A binder for this site on thioredoxin from Aliicoccus persicus faced a mixed chemical problem. The largely helical surface set nonpolar side chains, which favor burial, among charged ones, which need water or a polar partner.

Target sequence: MRNELSTTEVSSIIQSKSRVIIFGFAPICMTCEISHRMLKIVQETLKFKFYSIDLNYHQEWVQQEQLMSVPVLLLIEDGKIIDRIYAFRDVSYLFEKLENFTVDEQN

Starting binder, a 65-residue minibinder: SDLLEAFKEFEANSRDPEFVIYIAAEMFLVLIRKGRREMAEELYDYYTKDPETREMFERFLRELA

The predicted pose of the binder on its target:
């Protein structure tokens, strides 16, 4: 059984602090599993937190925010999506994007 | 370490073990570049203890360098 987040819970996460990281996925998605593992590796080097959201349960939000596919990594600043990352093939690229995003969080 | 545990989970859940070794080689070079020597050495030691894995890991390091 899967615990899905309500629309209210997703909104709360987006507003929870100045910078939020969301991994958007769907079940039965091989590339999502691989991308999640790559993201976990970068997480252990940079020590940031992220939320995982099954986008199948948030289709209105997906349409409103124009989320084009899964997997997607969402960088959210002050309640707004400022970057949508769909290409997870390169941990060096992920590391640089997330390092820049998380370093600024201290201020 | 938490980093090694993340790689072990990746290995356990991947159908392409060579790809995981490639990602490990890429991450090693990132860690060296960022001055994270202890983490880099831990990763290097893990992926070079088995001769077959070592051959692939070191080949990928040369290709990525």
């Amino acid at each position: 059984m899967r615990n899905e987040l309500s629309t209210t819970e997703v909104s709360s996460i987006i507003q929870s602090k100045s910078r939020v990281i969301i991994f958007g996925f769907a079940p039965i998605c091989m590339t999502c599993e691989i991308s999640h593992r790559m993201l976990k590796i970068v997480q252990e080097t940079l020590k940031f937190k992220f939320y995982s959201i099954d986008l199948n349960y948030h289709q209105e939000w997906v349409q409103q925010e124009q989320l084009m596919s899964v997997p997607v990594l969402l960088l959210i600043e002050d309640g707004k999506i400022i970057d949508r990352i769909y290409a997870f093939r390169d941990v060096s690229y992920l590391f640089e994007k997330l390092e820049n995003f998380t370093v600024d969080e201290q201020n | 370490s938490d980093l090694l545990e993340a790689f072990k989970e990746f290995e356990a859940n991947s159908r392409d073990p060579e790809f995981v070794i490639y990602i490990a080689a890429e991450m090693f070079l990132v860690l060296i570049r960022k001055g994270r020597r202890e983490m880099a050495e831990e990763l290097y030691d893990y992926y070079t203890k088995d001769p077959e894995t070592r051959e692939m890991f070191e080949r990928f390091l040369r290709e990525l360098a």

All structures and binding effects described here were computed, not observed. Each mutant was compared with the baseline, the best design up to that point, and all substitutions were in the binder.

## Mutant 1: L31E + R36N

L31E + R36N came out far behind in the prediction. Binder L31 had rested against target T45, while loop residue R36 hydrogen-bonded to that threonine's backbone. Burying a carboxylate and shortening the donor may both have been costly, but the mutant could not be placed reliably.

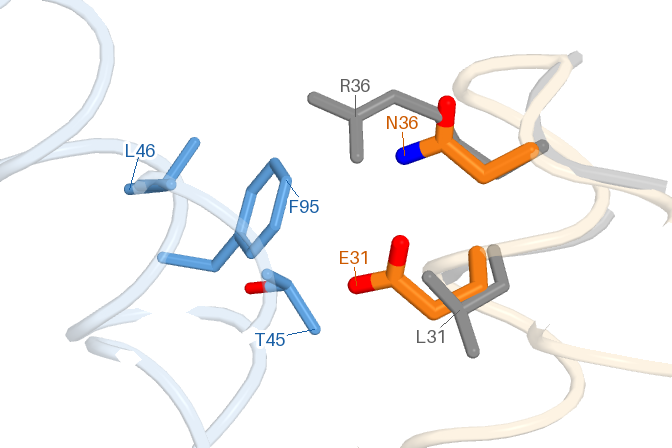
R36N and L31E laid onto the earlier pose near target T45, L46 and F95, with old side chains gray, new ones orange and target residues blue. Each close-up shows one of several predicted models, with close polar atoms joined by dashes; only those that persist from model to model count as bonds in the text.

## Mutant 2: L3H + E26D + M39Y

L3H + E26D + M39Y was predicted to bind more weakly. Binder H3 hydrogen-bonded to target T45, and D26 added hydrogen bonds while remaining beside the like-charged target D90. Binder positions 27 and 39 lost their hold on T45, so the polar gains perhaps failed to repay lost packing.

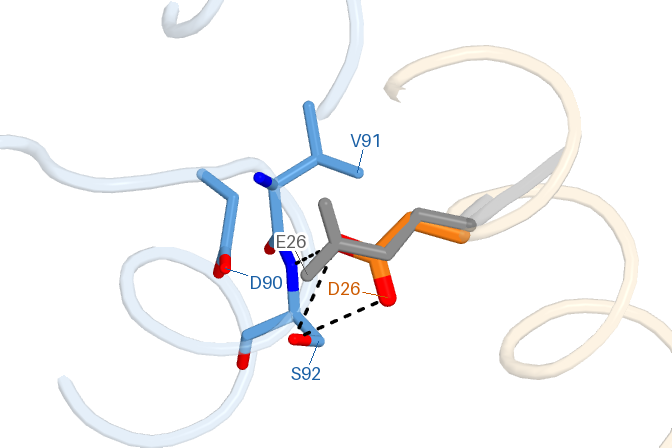
E26D beside target D90, V91 and S92.

## Mutant 3: F10L + R36Q

With F10L + R36Q, the modelled interaction got weaker. In the first helix, binder L10 kept target R37 and I41 but exchanged M38 for I34. Binder Q36 lost the backbone hydrogen bond to target T45, possibly for lack of reach.

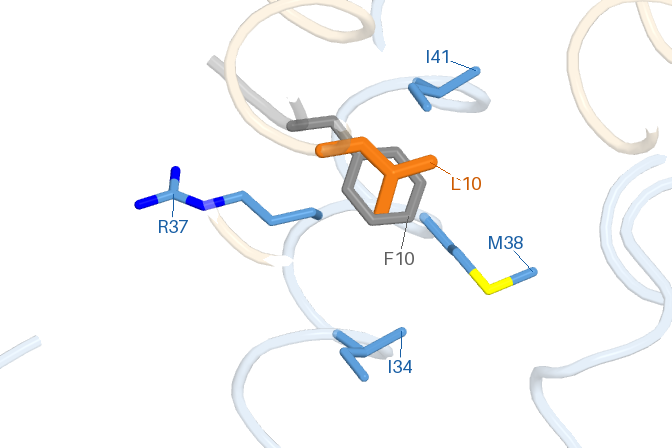
F10L with target I34, R37, M38 and I41.

## Mutant 4: L3I + F10M

L3I + F10M was expected to be a much weaker binder. Branched I3 only grazed target E44 and T45, where leucine had fitted closely. Flexible M10 kept target R37 but gave up M38 and I41, suggesting poorer cover of the nonpolar surface.

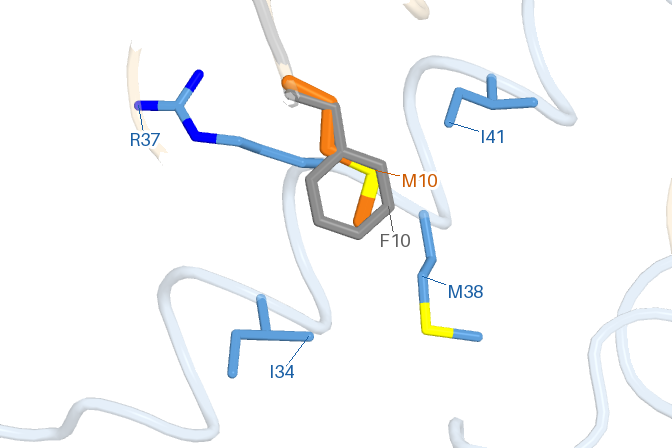
F10M with target I34, R37, M38 and I41.

## Mutant 5: F7Y + E26R + R33D

F7Y + E26R + R33D fell far behind in the prediction. No dependable pose emerged, so the causes were uncertain. Binder F7 had lain against target I41, and R33 had formed a salt bridge with target E96, which aspartate would tend to repel.

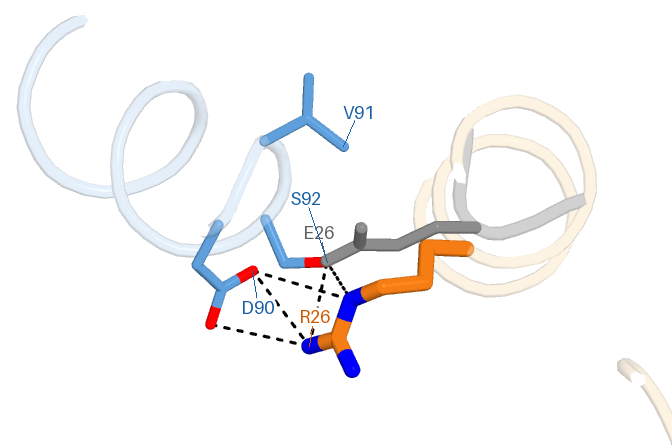
E26R near target D90, V91 and S92.

## Mutant 6: L3T + F10L + V30A

L3T + F10L + V30A was predicted to bind far more weakly. Binder T3 traded packing for a hydrogen bond to target T45, L10 held only target I41, and A30 kept target F95 but lost S92. Shrinking three side chains together probably left the interface underfilled.

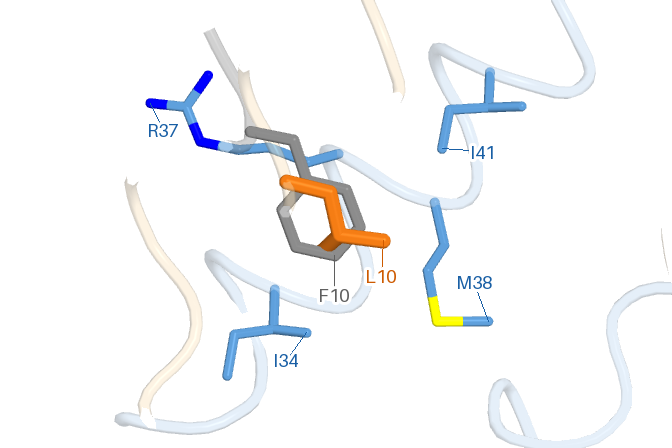
F10L among target I34, R37, M38 and I41.

## Mutant 7: F19Y + E26R + R36Q

The modelled interaction got much weaker with F19Y + E26R + R36Q. Binder R26 replaced charge repulsion with a salt bridge to target D90, while Y19 merely brushed target M38 and R89. Binder L3, Q36 and M39 all loosened from target T45, which may have outweighed the new ion pair.

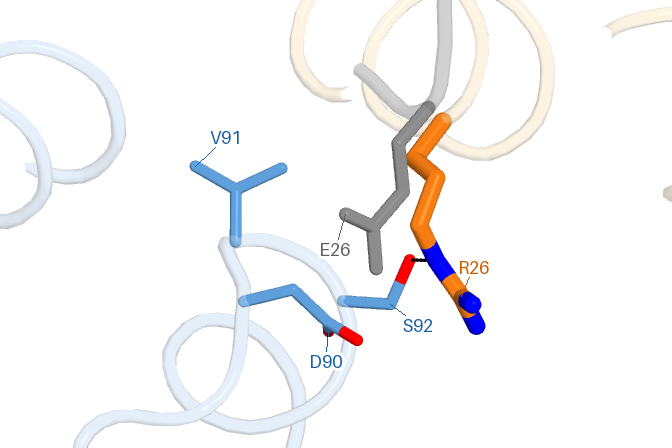
E26R beside target D90, V91 and S92.

## Mutant 8: E26Q + V30I

E26Q + V30I came out about level in the prediction, and the baseline stayed. In the second helix, neutral Q26 hydrogen-bonded to target D90, and I30 kept target F95. Lost packing at target S92 and T45 may have offset the relief from repulsion.

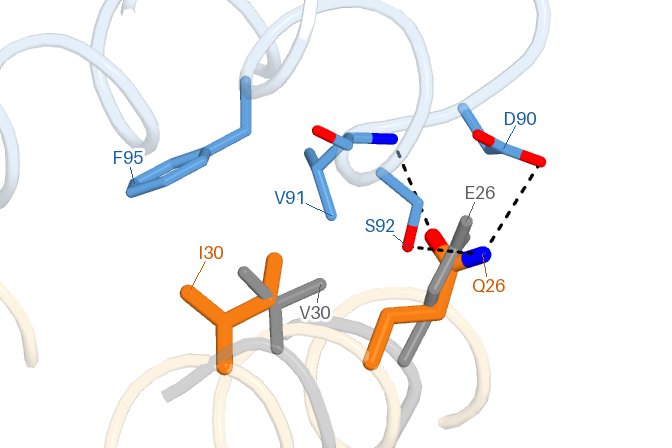
E26Q and V30I with target D90, V91, S92 and F95.

## Mutant 9: M27F + E41R

M27F + E41R left predicted binding essentially unchanged. Binder F27 retained methionine's partners, target I41, T45, V91 and F95, and added V42, but binder L3 and L31 slipped off T45. Binder position 41 made no lasting contact in either form.

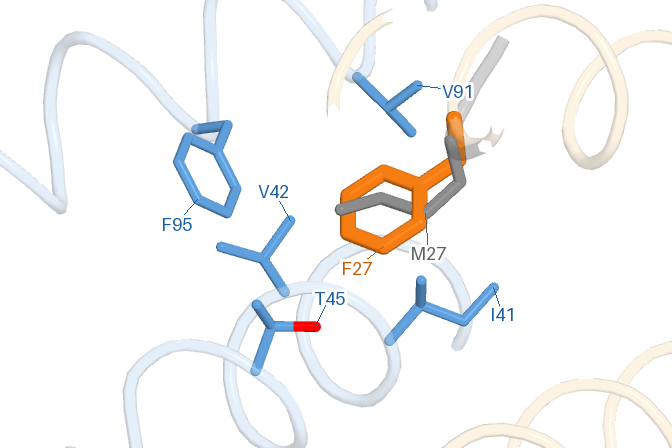
M27F among target I41, V42, T45, V91 and F95.

## Mutant 10: D2G + E26R + V30T

D2G + E26R + V30T was predicted to bind more tightly and became the baseline. Glycine removed a negative charge near target E44, at the price of a salt bridge to target K47. Binder R26 paired with target D90, and T30 stayed against target F95. Relieving two repulsions was a plausible cause, although E26R had not sufficed in mutants 5 and 7.

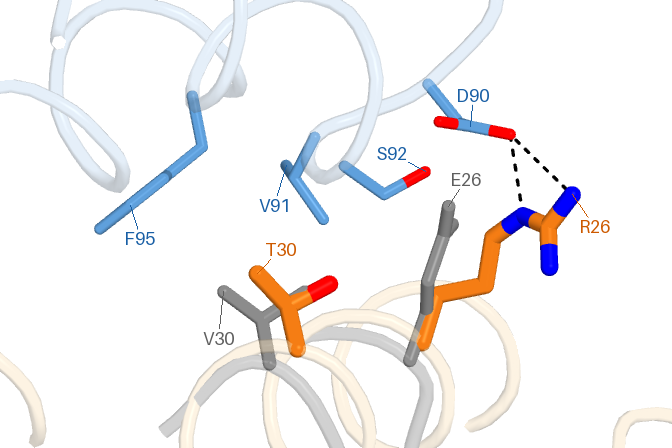
E26R and V30T with target D90, V91, S92 and F95.

## Mutant 11: M39Y + Y47F

M39Y + Y47F was expected to bind about as well as the baseline and was not kept. In the third helix, Y39 preserved contact with target T45 and added a hydrogen bond to the backbone of target E44, without evident benefit. Binder position 47 stayed off the interface.

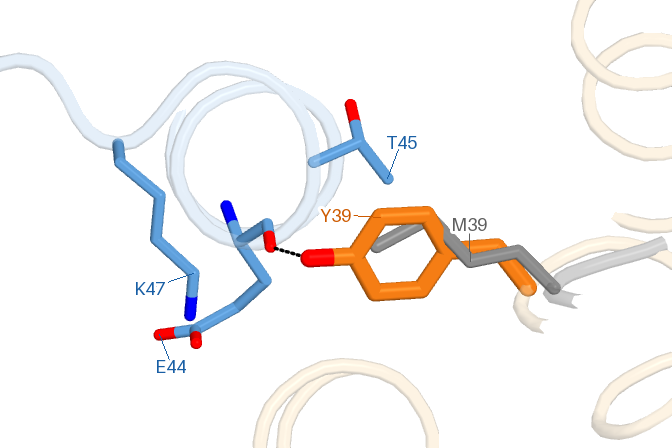
M39Y near target E44, T45 and K47.

## Mutant 12: F10L + I23V

F10L + I23V came out ahead in the prediction, and both substitutions were carried forward. Binder F10 had by then touched only target R37 and I41, whereas L10 also reached I34 and M38. Binder V23 kept target V91 and gained M38, and F19 settled against target M38 and R89. Given mutants 3 and 6, leucine's value apparently depended on its neighbors.

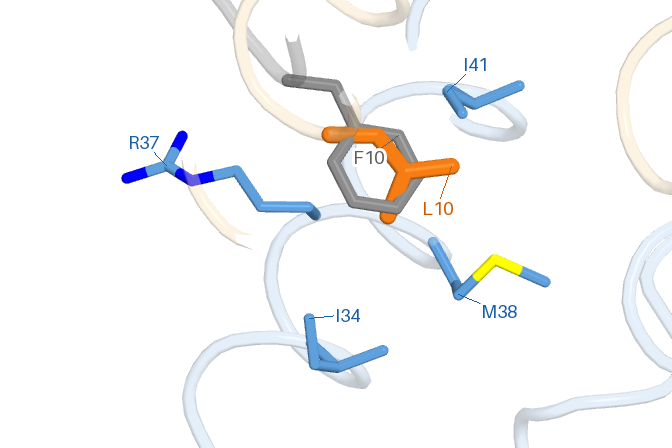
F10L against target I34, R37, M38 and I41.

## Mutant 13: F7W + R36Q

F7W + R36Q was expected to be a far weaker binder. Binder W7 kept target I41 and added V91, but L10 lost target I34, and F19 lost target M38 and R89. The larger ring may have disturbed this cluster, while Q36 again forfeited the hydrogen bond to target T45.

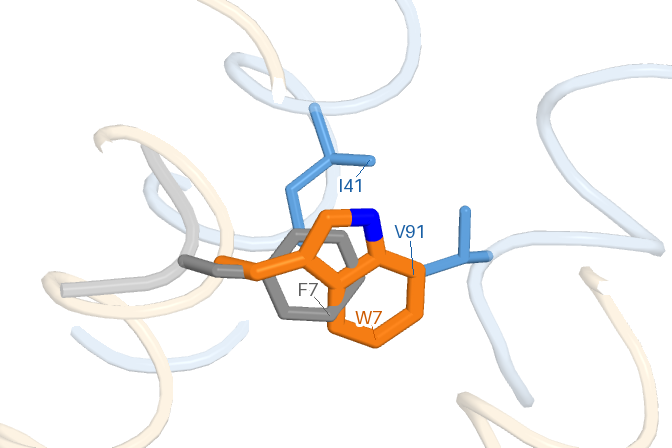
F7W beside target I41 and V91.

## Mutant 14: G2Y + L3R + M27V

With G2Y + L3R + M27V, the modelled interaction got far weaker. Binder G2 had skimmed target E44, L3 had leaned on it, and M27 had spanned target I41 and V91. Valine may have been too short for that span, but without a trustworthy pose this remained conjecture.

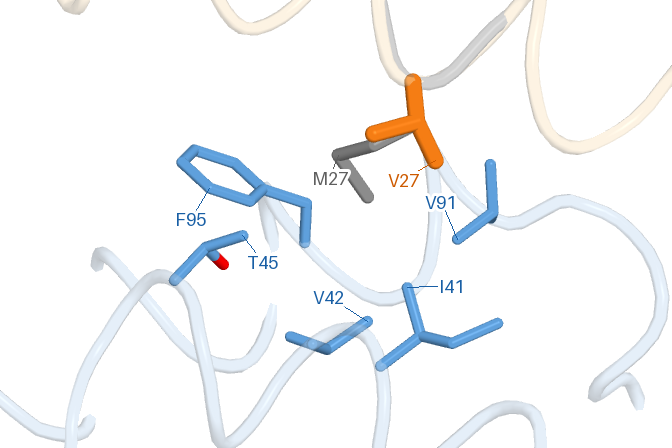
M27V laid onto the earlier pose near target I41, V42, T45, V91 and F95.

## Mutant 15: N13A + M39F

N13A + M39F was expected to be a stronger binder and became the baseline. Binder N13 had pressed against target R37, whereas alanine only skirted E33, I34 and R37. Binder F39 kept target T45, L3 regained it, and T30 took over from R26 in hydrogen-bonding to target S92. Alanine's helix preference and the ring's broader nonpolar face may both have helped.

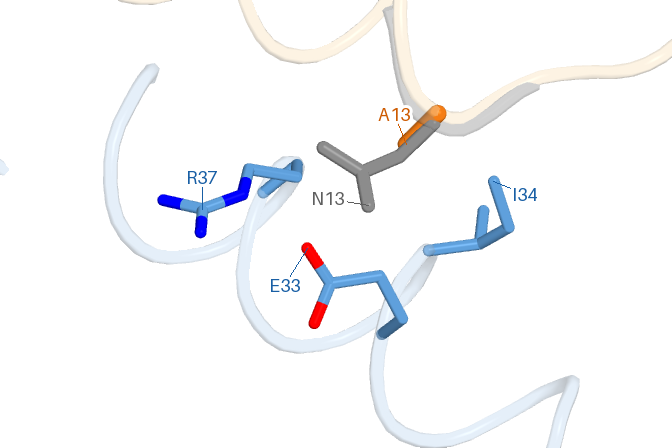
N13A near target E33, I34 and R37.

## Mutant 16: L3V + E9L

L3V + E9L finished far behind in the prediction. Shorter V3 kept target E44 but no longer reached T45. Binder L9 still touched target R37 and hydrogen-bonded to it through its own backbone, but the salt bridge was gone. Either loss could have contributed.

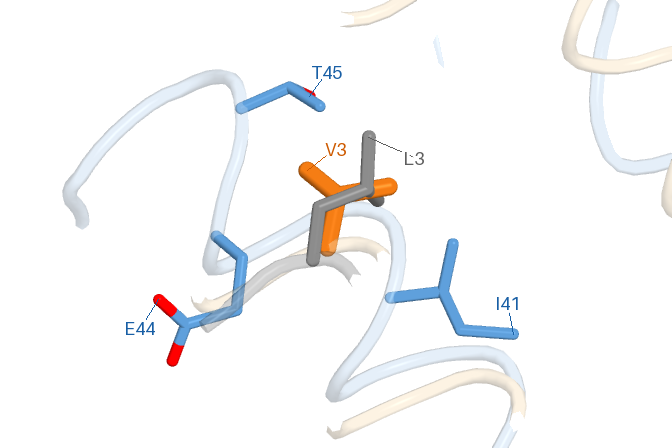
L3V near target I41, E44 and T45.

## What the target wanted

Mutant 15 was the best overall. It carried D2G + F10L + N13A + I23V + E26R + V30T + M39F and was predicted, with a confidently modelled interface, to bind far more tightly than the starting design.

Final binder: SGLLEAFKELEAASRDPEFVIYVAARMFLTLIRKGRREFAEELYDYYTKDPETREMFERFLRELA

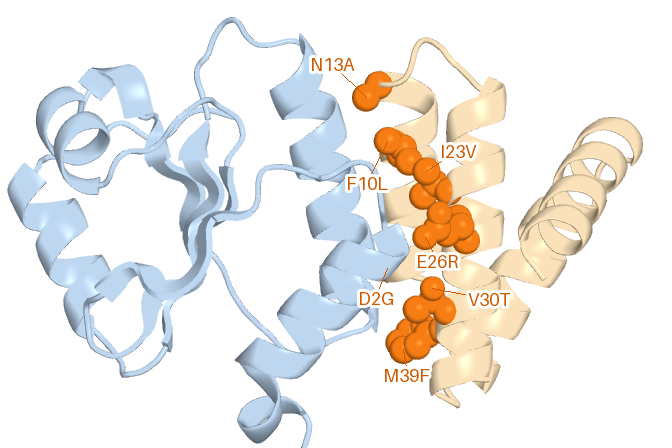
The final complex, with the target pale blue, the binder pale orange and side chains differing from the start as orange spheres.

The predictions favored a fitted nonpolar center. Binder A6, F7, L10, F19, V23 and M27 covered target I34, M38, I41, V91 and F95, and phenylalanine appeared tolerable at binder position 27. Binder L3, L31 and F39 surrounded target T45, with R36 bonding to its backbone.

At the rim, they favored complementary polar groups: binder E9 for target R37, R26 for D90, T30 for S92, and R33 and K34 for the acidic E96 and E99 patch.

The changes to avoid were replacing binder L3 or R36, enlarging F7, and placing acids opposite the target's acids. Because substitutions always came in groups, these preferences were inferences, and none could be credited to one substitution alone.